Antibody mutations against a Chloroflexota sigma factor

A tyrosine stands out at this site, its ring set among helical leucines, with arginines and a charged tail nearby. It belongs to the target, a sigma-70 family RNA polymerase sigma factor from Chloroflexota, and the binder is an antibody Fv. All structures and binding outcomes here come from computation, with nothing measured.

Target: MLESIETKIRSEAEFLRQLKNQDEQAWSILTTEYGTKIYNYLRHRLPSPQDIEDVLSETLLAAVRSIPTFDGNVTLTTFLFSLANRKIADFWRRQQTTSELPETLMDASLSSDSMEFQEILQKLRPNHLQVLLMRYHVGLGVDEIAKVLGVSYKSTESLLSRARLELRKALDNARVRDV

Starting Fv: VH: QVQLVQSGAEVKKPGSSVKVSCKASGGDFSNLIISWVRQAPGQGLEWMGWIIPFLEYINYAQKFQGRVIITADESSNTAYMELNSLKSEDTAVYYCAKHNNNNFLDWPAFGSAEIDIWGQGTMVTVSS VL: DIVLTQTPLSLPVSLGDQASISCRSSQSSLQNNGKTYLHWYLQKPGQSPKLLIYKVSNRASGVPDRFSGSGSGTDFTLKISRVEAEDLGVYFCSQESLYNTVTFGAGTKLELK

Predicted structure:
Amino acid sequence: MLESIETKIRSEAEFLRQLKNQDEQAWSILTTEYGTKIYNYLRHRLPSPQDIEDVLSETLLAAVRSIPTFDGNVTLTTFLFSLANRKIADFWRRQQTTSELPETLMDASLSSDSMEFQEILQKLRPNHLQVLLMRYHVGLGVDEIAKVLGVSYKSTESLLSRARLELRKALDNARVRDV
Amino acid sequence: QVQLVQSGAEVKKPGSSVKVSCKASGGDFSNLIISWVRQAPGQGLEWMGWIIPFLEYINYAQKFQGRVIITADESSNTAYMELNSLKSEDTAVYYCAKHNNNNFLDWPAFGSAEIDIWGQGTMVTVSS
Amino acid sequence: DIVLTQTPLSLPVSLGDQASISCRSSQSSLQNNGKTYLHWYLQKPGQSPKLLIYKVSNRASGVPDRFSGSGSGTDFTLKISRVEAEDLGVYFCSQESLYNTVTFGAGTKLELK
């Protein structure tokens, strides 16, 4: 059964109030359920288990600091993934400065069953991969992605269209090379 | 849990076309990989092709290239297989089936995941 | 294209017998990721096929442990330690390719003597 966006927001409004009131059960739910969703997103964006744990901790710490003033005009999931995306960007900015990341091995947590597809994804432009992950892995709607990215609905649709096209081309190239 | 429900049996004349539908429920249709497989009476399974709906990315078996059109409609969560220029040897049960992937990022090499859920099948009979 | 050759095509058994079905691939099924995408399906009379074994030796949910798969390279085997009446039907092996194709074996009919 699918809930409407309005129903979803009302349910999360009650959960958000509990978080703001420092309800221990609500915070346990956030760190386990939402933390698991964020972890799974991070494991496909970061190169090592240690990096995933560090960025997850940074994201949850940012949530602790930001939830008291969060006005609830977007879903909690959208808000948390905006924080996660910011921490991912910070991580890669720091890595660019250190220049220690090997090109050939980016994510030791990837299952061996999906390694070929993960290699295809790594060839995509970072903003294309980001939007595909938000749409198809995290399950955000176009309007939610638009809010996370700070752009219009139409710009988000265009970006998704270009991202899907790049993925199709990458799949075609992979099939030809693996003949 | 994903379920695949196919359109009903059809009787067709040689030279005509058939379009079989496969409606998915209980999952994210856009992220599925859906194959079409047929089975002539008393015969084995014959893979016809697969589609990734959100990309409209399709791979056809060489035998069916040019005669089969596989499509998907995300708004109705339905995949379609159309087979043209029907002959009596096209008499078969046609199955849609999904490959085992949990989400977008768990896709093995496309077409490398086992098929785990099958539709009930659609009997297509081609006779004059 | 990969060709899968199943032997035997018909396997008469008595209930309680051990059964063994072979699947031979025209090309190695070992992929660069160290995984082998060879699977086994059972189709009982009047039913859709159902997954039994995936990736050579992993039993699908609900499949009894009397079913086991083994093999490597081009040669694969499905074994049933004690055949029961509900095991009768046609067994298909399948192999999936990094070229995004799916191939089925011709099937092995497991039937009573």

Numbering runs sequentially along each chain. Binder residues are marked VH or VL, and unmarked residues are the target's. Each design is compared with the baseline, the best design up to that point.

1. Q: What does VL N100->H, in CDR-L3, do to binding? A: Predicted binding is essentially unchanged, and the baseline stays. The asparagine rests against R175, while histidine finds no steady partner. Elsewhere, VH Y57 and VH I58 gain hydrogen bonds as VH L55 and VH F110 lose some packing, so the changes may cancel.

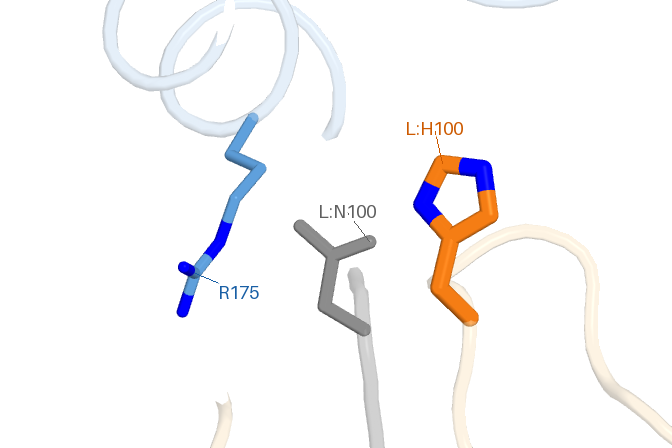
VL N100->H near R175, with the old side chain gray, the new one orange and the target's residues blue. In every panel, a dashed line is a polar contact in that particular model; the text counts only contacts that most of the models share.

2. Q: How does VH F54->L, in CDR-H2, fare? A: It gives a predicted loss and is dropped. Phenylalanine lies against both Y136 and R164, but leucine keeps only Y136, and VH F104 loses touch with L133. A broad, flat ring probably spans the tyrosine and arginine better than a smaller branched chain.

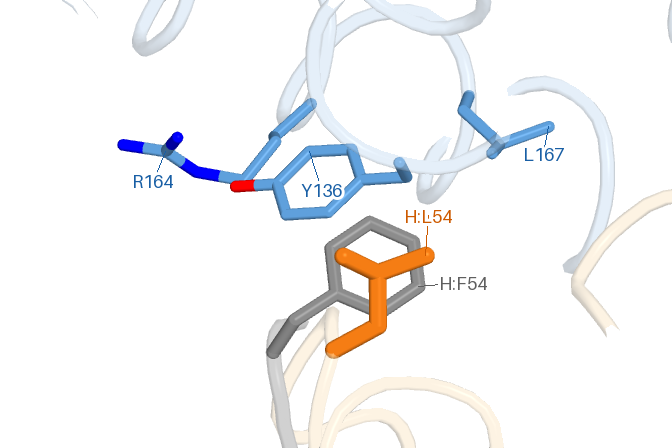
VH F54->L with Y136, R164 and L167.

3. Q: What if VL N100->G removes that CDR-L3 side chain? A: Predicted affinity stays about level, so the baseline stands. The R175 contact disappears, as it does with histidine, suggesting that it contributes little.

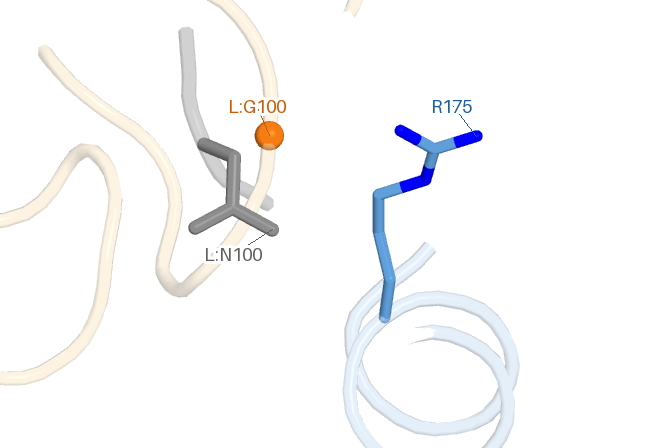
VL N100->G beside R175.

4. Q: What follows from VH N103->G, in CDR-H3? A: There is no clear predicted change, and the mutation is not kept. Asparagine only grazes H137 and glycine makes no lasting contact, so there seems little to lose.

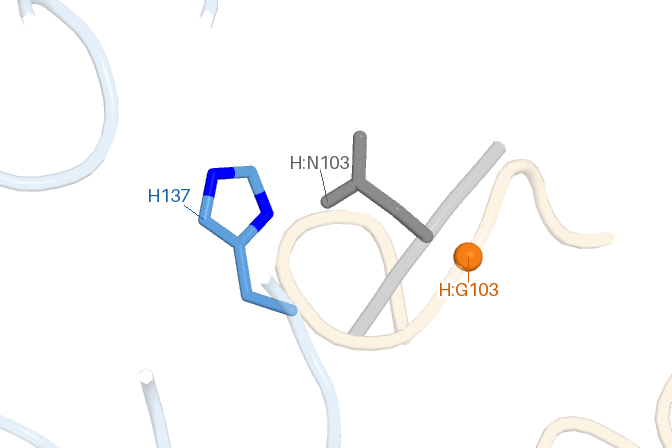
VH N103->G beside H137.

5. Q: How does VH I58->W, in CDR-H2, affect binding? A: Predicted binding is improved, making this the baseline. Isoleucine merely brushes R175, whereas the tryptophan residue hydrogen-bonds through its backbone to R177 in the target's tail. VH Y57 and VH N59 now also lie against R177, and VH W50 meets V176, while VH Y57 and VL N100 give up contacts with R175. The benefit may come from reseating the tail along CDR-H2, since the new bond does not use the indole ring.

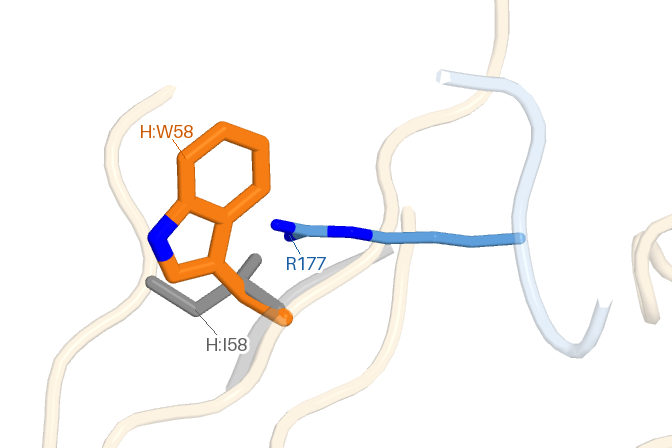
VH I58->W beside R177.

6. Q: What comes of combining VH N31->V in CDR-H1, VL N32->S in CDR-L1 and VL T101->R in CDR-L3? A: The result is a predicted gain, and all three enter the baseline. At VH 31, a hydrogen bond to the Y136 backbone gives way to nonpolar contact with that residue. The faint contact of VL 32 moves from S114 to E116, and VL R101 just reaches the oppositely charged D178, where threonine had no steady partner. VL K35 also bonds to the target's S112 and VH Y57 meets V176, though VH L105 loses its backbone bond to Q118. No single mutation can be credited.

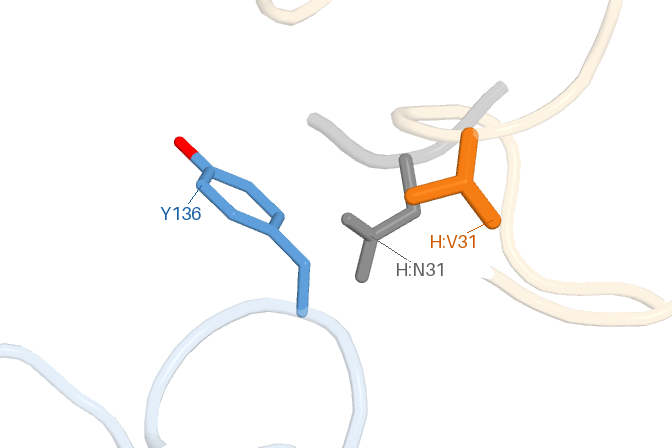
VH N31->V beside Y136.

7. Q: What happens with VH L105->D and VH S112->Y in CDR-H3, plus VL Y99->F in CDR-L3? A: Predicted affinity decreases sharply, and the set is discarded. The pose shifts. VH 105 exchanges its packing against H137 for glancing contact with N40 and R43, and VH Y112 skims S114, where serine had no steady contact. VL 99 leaves R175, R177 and D178 for I120 and L171. New salt bridges to R135 and R168 accompany weakened CDR-H2 contacts with R168, D172 and V176. Replacing a nonpolar contact with a charge is a plausible cause, but the mutations cannot be separated.

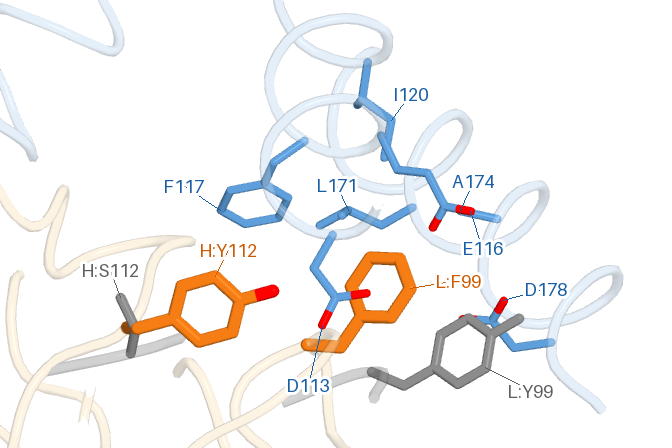
VL Y99->F and VH S112->Y, with the old binder overlaid on the new pose, among D113, E116, F117, I120, L171, A174 and D178.

8. Q: And VH S112->N by itself? A: Predicted binding is about the same, leaving the baseline in place. Neither small polar side chain engages the target steadily, which probably explains the indifference.

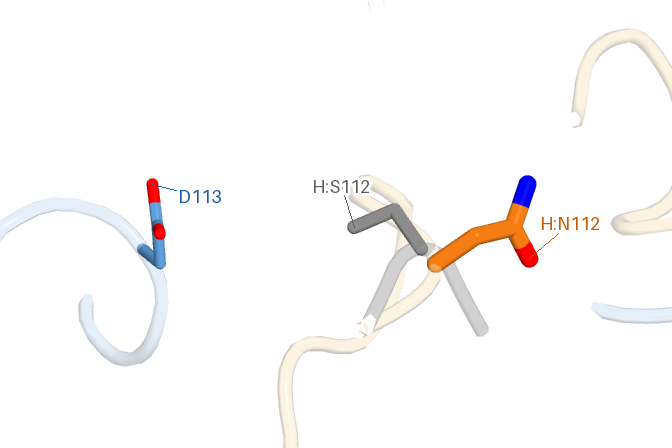
VH S112->N with D113.

9. Q: What is the effect of VH L55->Q, in CDR-H2? A: A large predicted loss rules it out. Leucine nestles among R164, L167 and R168, with its backbone hydrogen-bonded to R168. With glutamine, no reliable binding arrangement emerges, so new contacts cannot be described. Arginine stems are hydrocarbon, and together with L167 they likely form a greasy patch that suits an amide poorly.

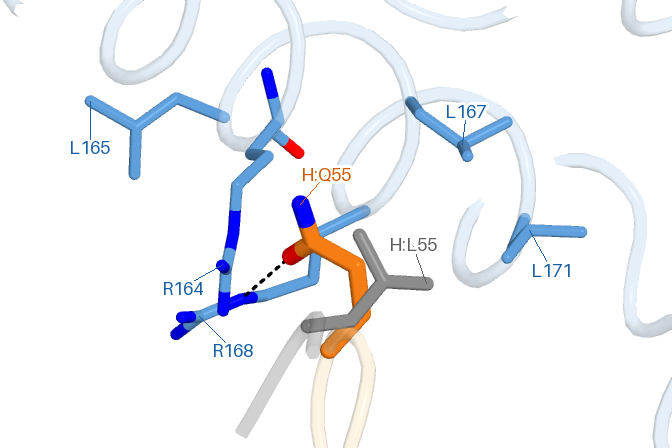
VH L55->Q with R164, L165, L167, R168 and L171.

10. Q: How does VH Y57->T, in the same loop, compare? A: Predicted binding is greatly reduced, and tyrosine stays. It contacts R168, L171, D172, V176 and R177 and hydrogen-bonds to both the side chain and backbone of D172. Threonine scarcely reaches R168. VH W50, VH W58 and VH N59 also lose contacts with the tail, although VH L105 regains its Q118 bond. The long aromatic side chain appears to hold helix and tail together against the binder.

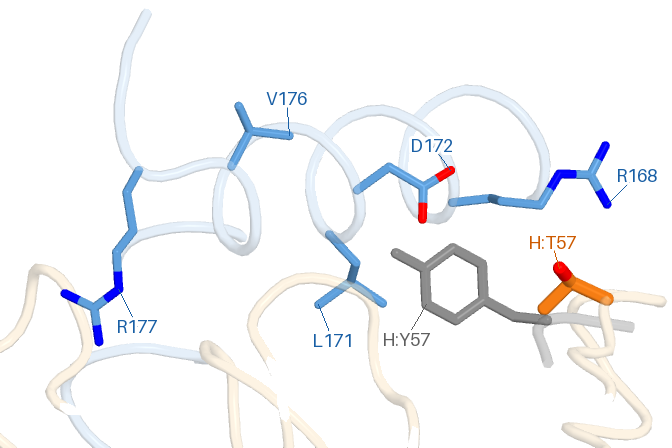
VH Y57->T with R168, L171, D172, V176 and R177.

11. Q: What does VH D28->N, in CDR-H1, bring? A: Predicted affinity increases, and the baseline takes on the mutation. Aspartate only brushes Y136, while asparagine hydrogen-bonds to its backbone. The amide can donate to a backbone carbonyl, which a carboxylate cannot, and this may outweigh the lost packing of VL K35 against the target's S112.

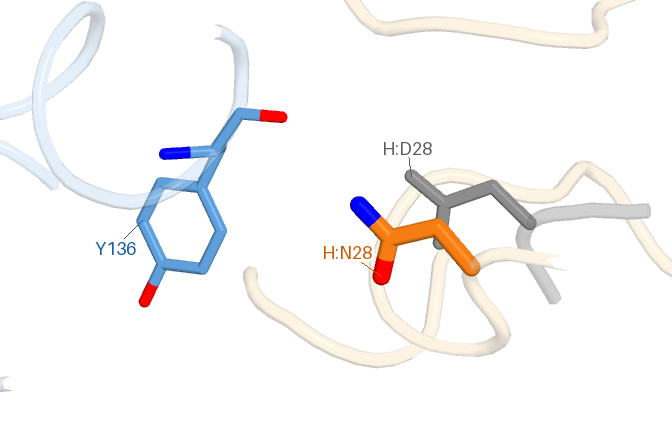
VH D28->N beside Y136.

12. Q: Where does VH L105->V, in CDR-H3, lead? A: It leads to a predicted loss, so leucine is retained. Both residues contact H44, L133 and H137, but the shorter valine misses N40. Poorer filling may be responsible, though the contacts explain this only partly, because the backbone bond to Q118 and a salt bridge from VH D106 to R43 both return.

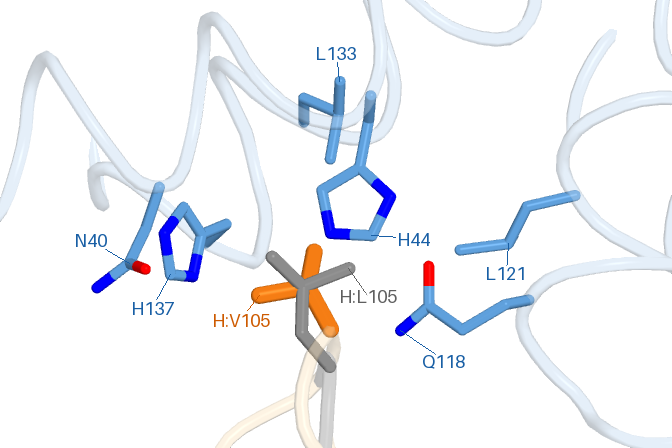
VH L105->V with N40, H44, Q118, L121, L133 and H137.

13. Q: How do VH N59->Y in CDR-H2, VH F104->W in CDR-H3 and VL N33->S in CDR-L1 perform together? A: Predicted binding is reduced, and none is kept. Phenylalanine sits in a pocket of F117, L121, L132, L133, Y136, H137 and L167. Tryptophan adds a bond to the Y136 backbone but loses the leucines, suggesting that it is too bulky to settle in. VH 59 still contacts R177, and VL 33 loses a faint touch on D113. VL Y99 also leaves R177, while VH D106 pairs with R43. The pocket is the likeliest explanation, but it is not tested alone.

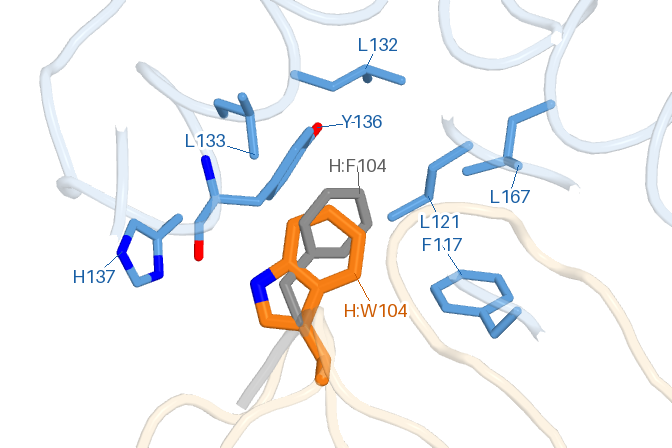
VH F104->W with F117, L121, L132, L133, Y136, H137 and L167.

14. Q: What results from VH P108->L, in CDR-H3? A: Predicted affinity decreases, and the baseline holds. Proline lightly touches S114 and F117, whereas leucine presses against F117, I120 and L121. The pose shifts, however: VH F104 and VH W107 lose F117, and VH N28 loses its Y136 bond, though VL Y99 gains V176. Proline may shape the loop so that its aromatic neighbours fit.

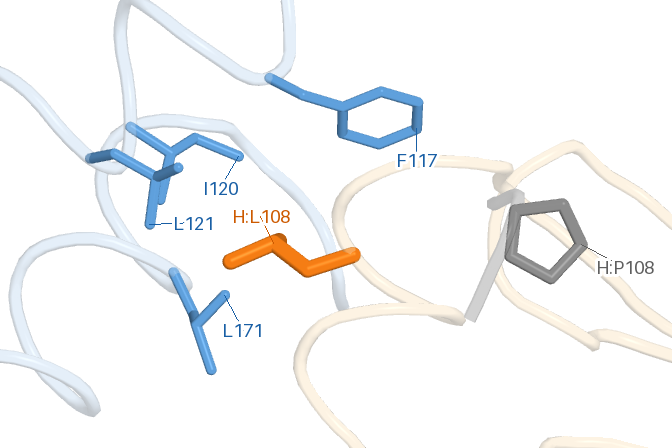
VH P108->L, with the old binder overlaid on the new pose, among F117, I120, L121 and L171.

The best overall is design 11, carrying VH D28->N, VH N31->V, VH I58->W, VL N32->S and VL T101->R. It shows a large predicted gain over the start, with a confidently modelled interface.

Final Fv: VH: QVQLVQSGAEVKKPGSSVKVSCKASGGNFSVLIISWVRQAPGQGLEWMGWIIPFLEYWNYAQKFQGRVIITADESSNTAYMELNSLKSEDTAVYYCAKHNNNNFLDWPAFGSAEIDIWGQGTMVTVSS VL: DIVLTQTPLSLPVSLGDQASISCRSSQSSLQSNGKTYLHWYLQKPGQSPKLLIYKVSNRASGVPDRFSGSGSGTDFTLKISRVEAEDLGVYFCSQESLYNRVTFGAGTKLELK

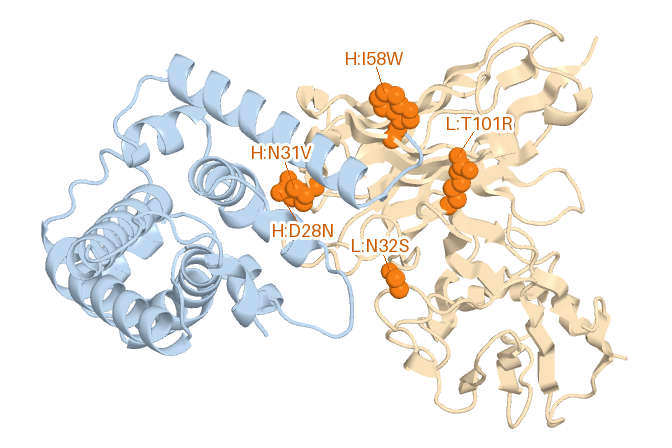
The whole final complex, with the target pale blue, the binder pale orange and side chains that differ from the start as orange spheres.

For this target, the predictions favor a mainly hydrophobic interface carried by CDR-H2 and CDR-H3. VH F104 fills the leucine-rich pocket, VH L105 reaches from L133 toward N40, and VH W107 covers F117, with proline kept at VH 108. Along the R164 to D172 helix, they favor an aromatic ring at VH 54, leucine at VH 55 and tyrosine, with its reach and hydrogen bonding, at VH 57. At the edges, they favor an amide at VH 28 for the Y136 backbone and tryptophan at VH 58, whose backbone meets R177. VL 100, VH 103 and VH 112 tolerate the substitutions tried singly. The predictions argue against shrinking the main contact residues, making VH 55 polar, or adding contacts that displace the CDR-H3 aromatics, and less certainly against enlarging VH 104 or charging VH 105.